# Mutating a minibinder against a RelE/ParE family toxin

The target is a type II toxin-antitoxin system RelE/ParE family toxin from Lactococcus hodotermopsidis: MRMLVTDSFYEDYNGIIKFLIENNATQKYIAKVESEIKQALDSIEESPYGNPKIEDTPFRKKIRFKYITLYVIYDEFVRVARVFHEKEDWINELD

The starting design is an 88-residue minibinder: MKIKFTEEDIKKLKEYKEKVEEAEDDEIFERFREFLEKILKKNPDSRRVKFTLRSLKGARKYKGEVRIKLSKIIVGVGISTLLEAAAA

In silico complex, binder last:
């Protein structure tokens, strides 16, 4: 199944990296964060139906490390929409 | 999916990794973006290349020192990931 990763996802990702820089994370830790988020994308591509759907929304969530990746399954492709840190109030960002 | 890298591509990746640590403006990041666009043409389905290019594009919304610091991290981590894939 084809996977489309949106501009909003990359903006979220850059925000995560910016937050880590501002909080003096090492480059090694930032590389781990990137690796884990990329592996979440790989897992979604391989098994898009393998993650729970969020009640009353079209979104499914993939939890990996400390990050939650939100995506939607369509007939011919998967749209990866957002990524948030687990402690963010991401439910209020869905509207 | 294996990225198609020539020996020259790998050499350039290593050179960019060193050069971006000393970057003080956007010139090196624009040259790196152009290099990755060429790699993407050879590897149109590479998520690693797309991820780095799209993240660099998004970094342009920031200004000054923040943009440079963010761009350095994006490029440095992106190169490390690409070199890792080439070694596999």
């Amino acid at each position: 199944m084809r996977m489309l990763v949106t501009d909003s996802f990359y903006e979220d990702y850059n925000g995560i990296i910016k937050f880590l820089i501002e909080n003096n994370a090492t480059q090694k830790y930032i590389a781990k964060v990137e690796s884990e988020i990329k592996q979440a994308l790989d897992s979604i591509e391989e098994s898009p139906y393998g993650n729970p759907k969020i009640e009353d929304t079209p979104f499914r969530k993939k939890i990996r490390f400390k990050y939650i990746t939100l995506y939607v399954i369509y007939d011919e492709f998967v749209r990866v929409a957002r990524v948030f840190h687990e402690k963010e109030d991401w439910i209020n960002e869905l509207d | 999916m294996k990225i198609k890298f020539t020996e020259e591509d790998i050499k350039k990746l290593k050179e960019y990794k060193e050069k971006v640590e000393e970057a003080e403006d956007d010139e090196i990041f624009e040259r790196f973006r152009e290099f990755l666009e060429k790699i993407l043409k050879k590897n149109p389905d590479s998520r690693r290349v797309k991820f780095t290019l799209r993240s660099l594009k998004g970094a342009r919304k920031y200004k000054g020192e923040v943009r440079i610091k963010l761009s350095k991290i994006i490029v440095g981590v992106g190169i490390s990931t690409l070199l890792e894939a080439a070694a596999a």

The site is mostly helical. It combines the target's nonpolar and aromatic residues, including Tyr10, Tyr13, Ile17, Ile21 and Ile30, with charged ones such as Asp7, Lys18, Lys38, Asp42 and Glu45. The binder meets it with its third and fourth helices and the loop between them.

All structures and binding changes here come from a prediction model, not from laboratory measurement. Each mutant is made from, and compared with, the parent sequence, meaning the best design up to that point.

## Tyrosine in place of Phe51, phenylalanine in place of Tyr62

Q: The binder's Phe51, in helix 3, lies against the target's Phe9, Tyr10, Tyr13, Glu34, Lys38 and Leu41. Its loop residue Tyr62 rests on the target's Lys18. What happens when the first gains a hydroxyl and the second loses one?

A: Predicted binding is reduced, and the model cannot place the mutant reliably. Either mutation could be responsible, and neither is kept.

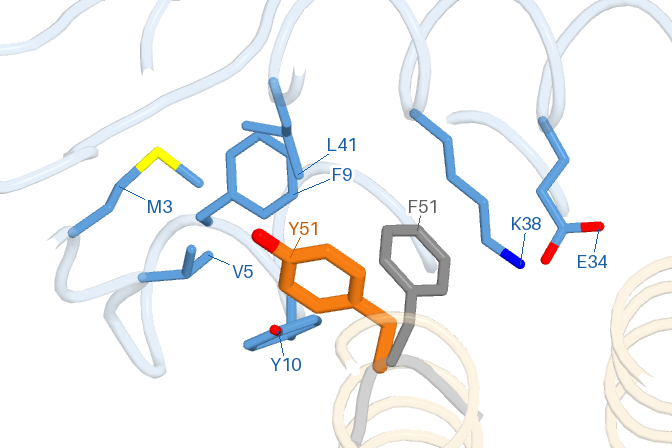
Tyrosine in place of Phe51, overlaid on the parent's pose near target Tyr10, Lys38 and Leu41, with the old side chain gray, the new one orange and target residues blue. The close-ups each come from a single predicted structure, whose polar contacts are dashed; the text follows the consensus of the predictions, so the two can differ.

## Methionine in place of Phe51

Q: Can flexible methionine take over from the binder's Phe51 ring among the target's Tyr10, Tyr13 and Leu41?

A: This mutant is less likely to bind, by the model, and its position is uncertain. In this parent sequence, the ring's broad contact may be hard to spare.

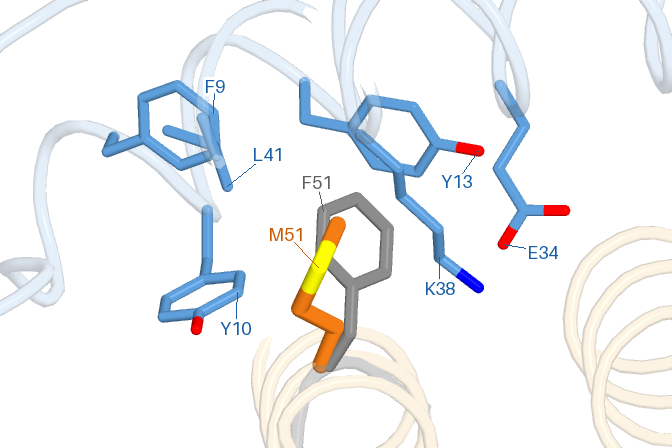
Methionine in place of Phe51, overlaid on the parent's pose near target Tyr10, Tyr13 and Leu41.

## Valine in place of Ile74

Q: The binder's Ile74, in helix 4, only grazes the target's Asn14. What does shortening it to valine do?

A: The mutation is predicted to be deleterious, with no dependable bound structure. So faint a contact does not explain the loss.

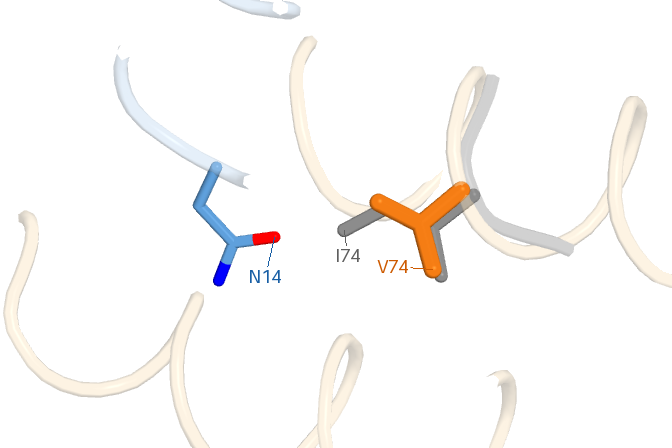
Valine in place of Ile74, beside target Asn14.

## Glutamate in place of Val66

Q: The binder's Val66, in helix 4, sits against the target's Lys18. How does glutamate fare there?

A: Predicted binding is improved, and the mutant becomes the parent sequence. Glu66 still leans on Lys18 and now forms a salt bridge with it, which apparently outweighs repulsion from the target's nearby Glu22.

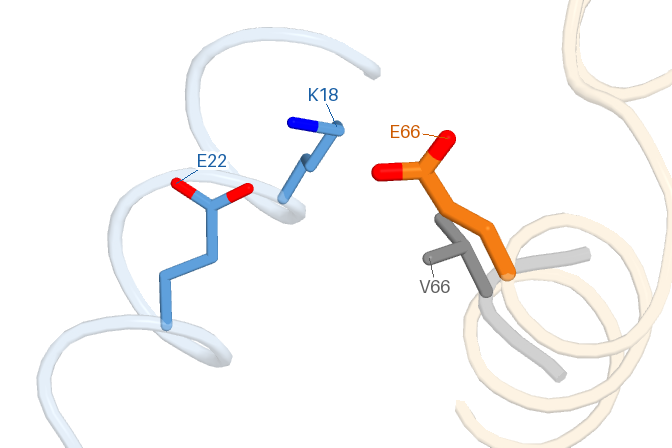
Glutamate in place of Val66, with target Lys18 and Glu22.

## Phenylalanine in place of Arg54

Q: The binder's Arg54, in helix 3, hydrogen-bonds to the target's Val5 backbone, forms a salt bridge with Asp7 and lies along Tyr10. What follows from putting phenylalanine here?

A: The mutant is far less likely to bind, by the model, which finds no convincing placement. A ring might still pack on Tyr10, but it can make neither polar interaction, the probable reason for the loss.

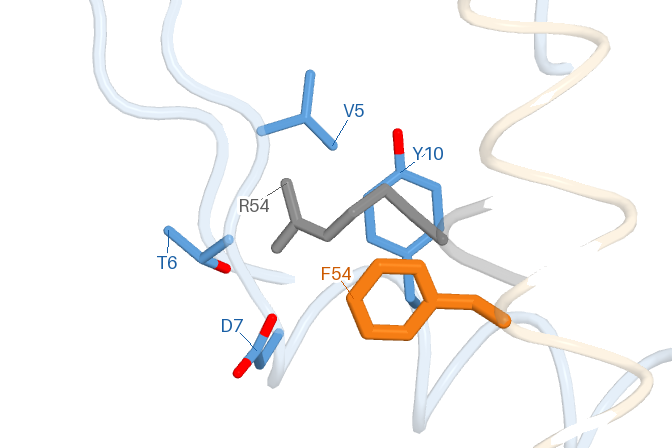
Phenylalanine in place of Arg54, with target Val5, Asp7 and Tyr10.

## Phenylalanine in place of Tyr62

Q: The binder's Tyr62 rests on the target's Lys18. What if removing its hydroxyl is the only change?

A: Predicted binding is sharply reduced, and the arrangement of the complex becomes uncertain. The hydroxyl seems to matter, although simple packing on Lys18 does not show why.

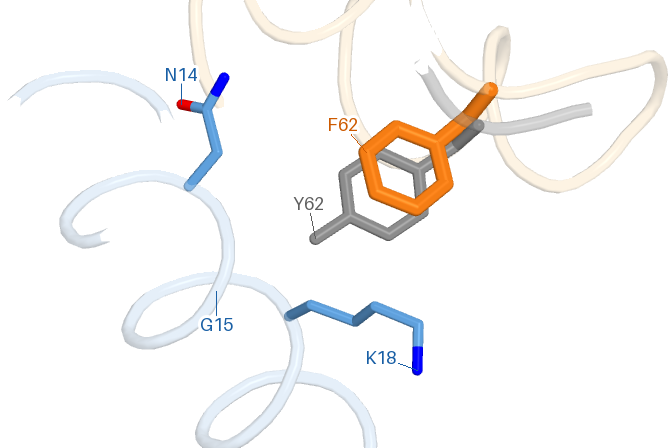
Phenylalanine in place of Tyr62, overlaid on the parent's pose near target Asn14 and Lys18.

## Lysine in place of Arg48, glutamine in place of Glu66

Q: The binder's Arg48, in helix 3, brushes the target's Lys38, while its Glu66 pairs with the target's Lys18. What is the effect of lysine at 48 and glutamine at 66?

A: The pair is predicted to be strongly deleterious, leaving no trustworthy complex. Neutral glutamine cannot form the salt bridge, but the mutation at 48 may share the blame.

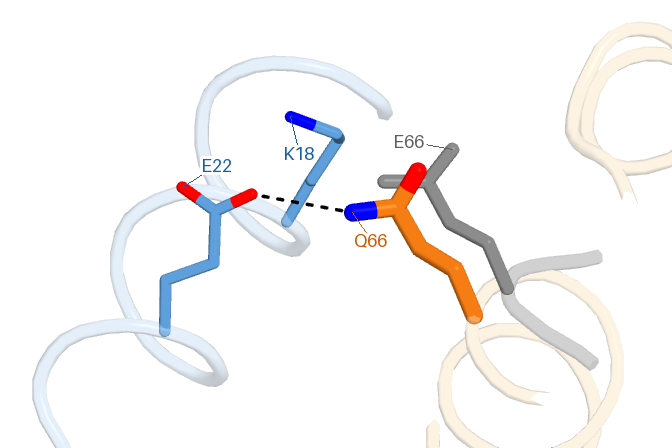
Glutamine in place of Glu66, with target Lys18 and Glu22.

## Valine in place of Ile73

Q: In the parent sequence, Ile73 of helix 4 contacts the target's Ile21, Gln27 and Ile30. How does the smaller valine compare?

A: Predicted binding is greatly improved, so this is the new parent sequence. Val73 keeps the target's Ile21 and Ile30 but leaves Gln27, and the binder's Ser55 gains a hydrogen bond to the target's Asn14. Less bulk may let the helices settle better.

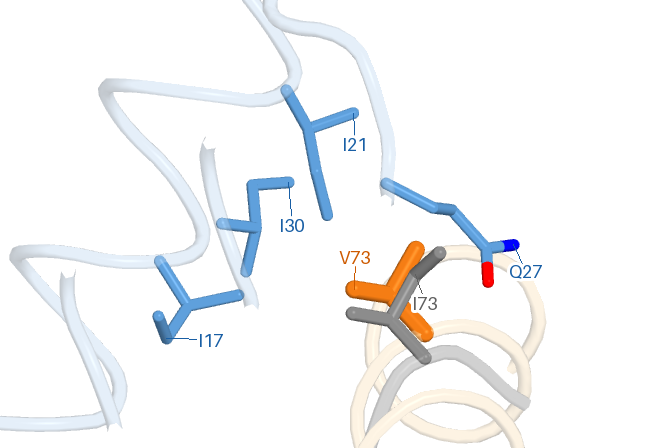
Valine in place of Ile73, with target Ile21, Gln27 and Ile30.

## Valine in place of Glu66

Q: The binder's Glu66 bridges to the target's Lys18, close to Glu22. What does restoring valine do?

A: The mutant is less likely to bind, by the model. Val66 touches Lys18 without pairing charges, the likely cost. The binder's Arg47 gains contact with target Met3, but its Phe51 loses target Glu34 and its Ser55 loses the new hydrogen bond.

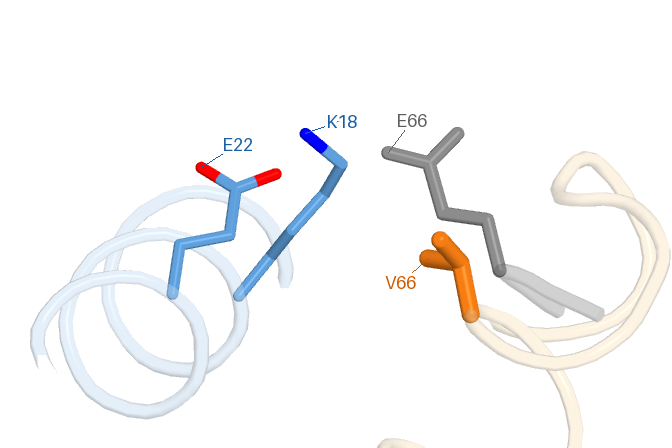
Valine in place of Glu66, with target Lys18 and Glu22.

## Methionine in place of Phe51

Q: The binder's Phe51 still contacts the target's Phe9, Tyr10, Tyr13, Glu34, Lys38 and Leu41. How does methionine fare in a parent sequence carrying Glu66 and Val73?

A: The mutation is predicted to be strongly beneficial and is carried forward. Met51 covers less of the target, touching Tyr10, Tyr13 and Lys38. The binder's Arg47 now reaches target Lys38, and its Arg48 forms a salt bridge with target Glu34, while its Thr81 loses a hydrogen bond to that glutamate.

Methionine lowered predicted binding in the starting design, so its value evidently depends on the surrounding sequence. Glu66 and Val73 may support a fit that can use a slimmer side chain.

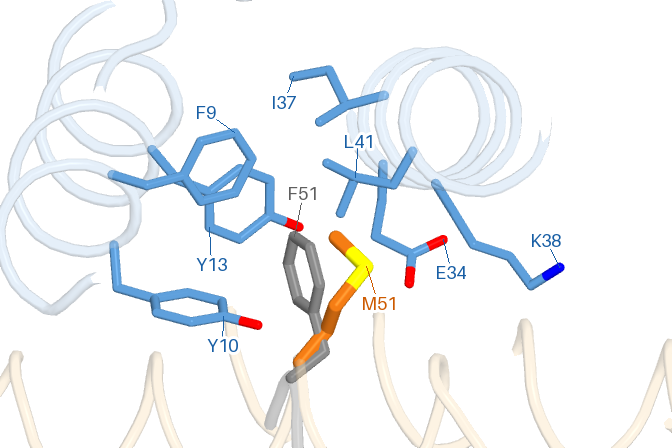
Methionine in place of Phe51, with target Tyr10, Tyr13, Glu34 and Lys38.

## Glutamate in place of Arg47, isoleucine in place of Lys50

Q: In helix 3, the binder's Arg47 packs against the target's Lys38, Leu41 and Asp42 and forms salt bridges with Asp42 and Glu45. The binder's Lys50 just skims target Tyr10. What do glutamate at 47 and isoleucine at 50 bring?

A: Predicted binding is heavily reduced. Glu47 only grazes target Lys38, and Ile50 remains marginal at Tyr10. The binder's Met51 loses target Lys38, though its Val73 gains target Ile17. Reversing a charge beside an acidic patch is the likelier cause, but the mutations are not tested separately.

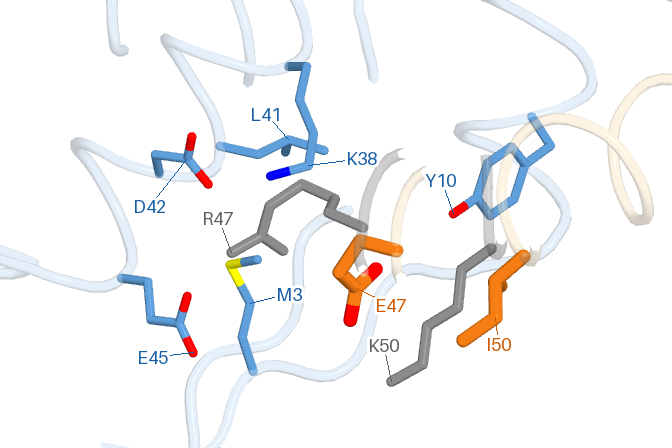
Glutamate in place of Arg47 and isoleucine in place of Lys50, with target Tyr10, Lys38, Asp42 and Glu45.

## Asparagine in place of Ser71

Q: The binder's Ser71, in helix 4, has no consistent contact with the target. What does asparagine do here?

A: The mutant is much less likely to bind, by the model. Asn71 also stays clear of the target, yet the binder's Arg48 loses its salt bridge to target Glu34. The effect is presumably indirect, perhaps through how the binder's helices pack.

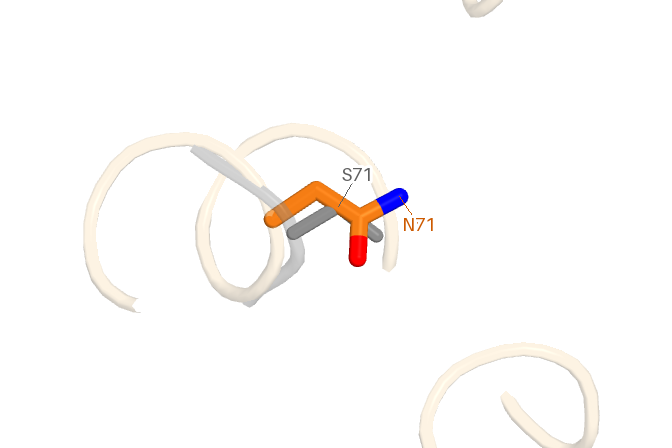
Asparagine in place of Ser71, with no target residue near enough to draw.

## Isoleucine in place of Val73

Q: The binder's Val73 nestles against the target's Ile21 and Ile30. With Met51 present, what does returning to isoleucine do?

A: It is predicted to be strongly deleterious, and the model no longer docks the binder with confidence. This agrees with the earlier comparison and suggests that room here is limited.

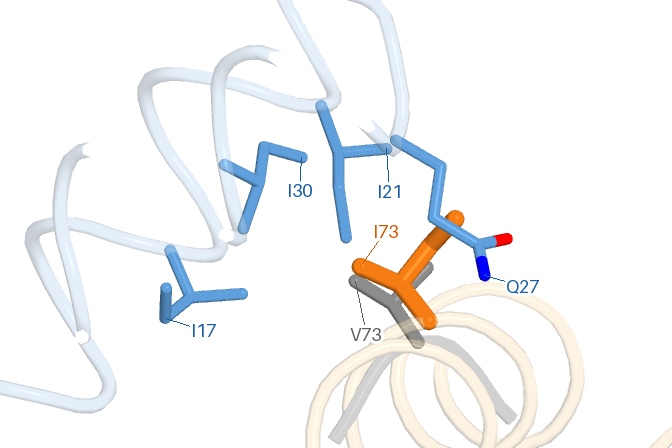
Isoleucine in place of Val73, with target Ile21 and Ile30.

## Alanine in place of Glu66

Q: The binder's Glu66 offers the target's Lys18 both packing and an opposite charge. What happens with alanine?

A: Predicted binding is greatly reduced. Ala66 makes no lasting target contact, the binder's Met51 loses target Tyr10, and its Arg54 loses the hydrogen bond to target Val5. Glu66 probably helps steady the wider interface.

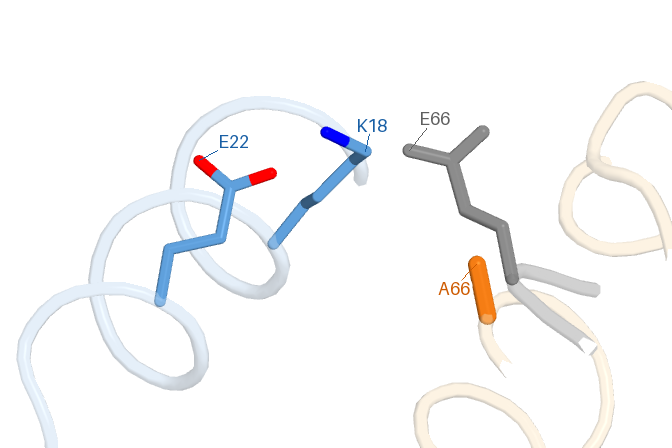
Alanine in place of Glu66, with target Lys18 and Glu22.

## Lysine in place of Ile74

Q: The binder's Ile74 now lightly touches the target's Asn14 and Ile17. How does lysine fare?

A: By the model, the mutant is far less likely to bind, and no reliable pose emerges. Since valine also lowered predicted binding, isoleucine's size and nonpolar character may both support local packing, though its slight contacts cannot confirm this.

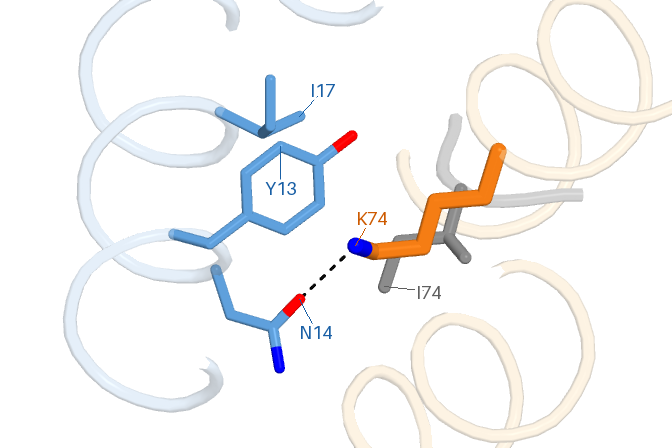
Lysine in place of Ile74, with target Tyr13, Asn14 and Ile17.

## Leucine in place of Phe5, glutamate in place of Ala85

Q: Neither the binder's Phe5, in a loop, nor its Ala85, in helix 4, touches the target consistently. What comes of leucine at 5 and glutamate at 85?

A: The pair is predicted to be beneficial, and both mutations enter the parent sequence. Neither new residue makes a stable target contact, so the gain is unexplained and cannot be assigned to either.

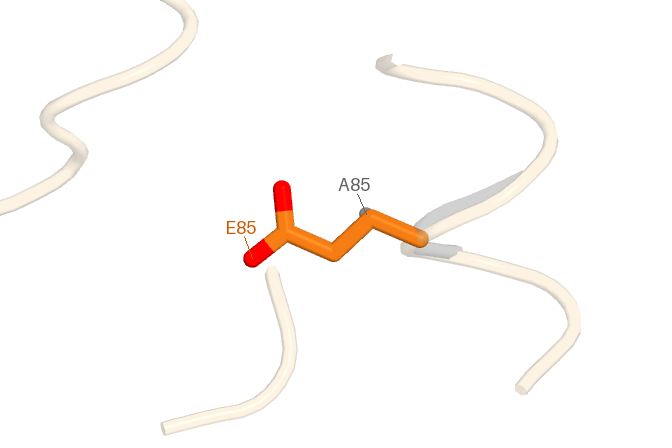
Glutamate in place of Ala85, with no target residue near enough to draw.

## Threonine in place of Gly76

Q: The binder's Gly76, in helix 4, is just within reach of the target's Gln27. What does threonine change?

A: Predicted binding is essentially unchanged, and the parent sequence stands. Thr76 hydrogen-bonds to Gln27, and the binder's Glu85 forms a salt bridge with target Lys38. Such polar contacts may do little more than replace interactions with water.

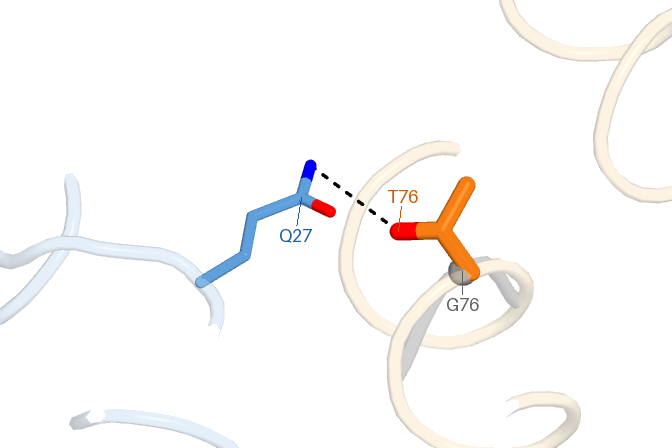
Threonine in place of Gly76, with target Gln27.

## The final design

The best design carries Leu5, Met51, Glu66, Val73 and Glu85: MKIKLTEEDIKKLKEYKEKVEEAEDDEIFERFREFLEKILKKNPDSRRVKMTLRSLKGARKYKGEERIKLSKVIVGVGISTLLEEAAA

Its predicted binding is greatly improved over the starting design, and its interface is modelled with confidence.

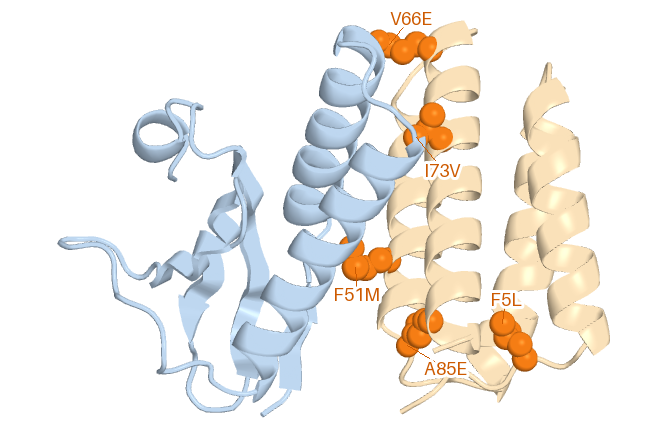
The final complex, with the target pale blue, the binder pale orange and side chains that differ from the start as orange spheres.

## What this target wants from a binder

The predictions favor complementary charges around a closely fitted nonpolar center. The binder's Arg54 suits the target's Asp7 and Val5 backbone, and its Glu66 suits the target's Lys18. The model also pairs binder Arg47 with target Asp42 and Glu45, binder Arg48 with target Glu34, and binder Lys61 with target Glu11, though no mutant isolates these.

In the center, valine is favored over isoleucine at binder position 73, facing the target's Ile21 and Ile30. Methionine is favored at 51, against the target's Tyr10 and Tyr13, but only in the sequence that already has Glu66 and Val73. The binder's Leu70 and Val77 add packing on target Ile17 and Ala31 respectively, and its Ser55 hydrogen-bonds to target Asn14.

The predictions argue against removing the charge at 54 or 66, adding bulk at 73 and, less certainly, putting an acid at 47. They also favor keeping the binder's Tyr62, Ser71 and Ile74, whose importance their contacts alone would not reveal.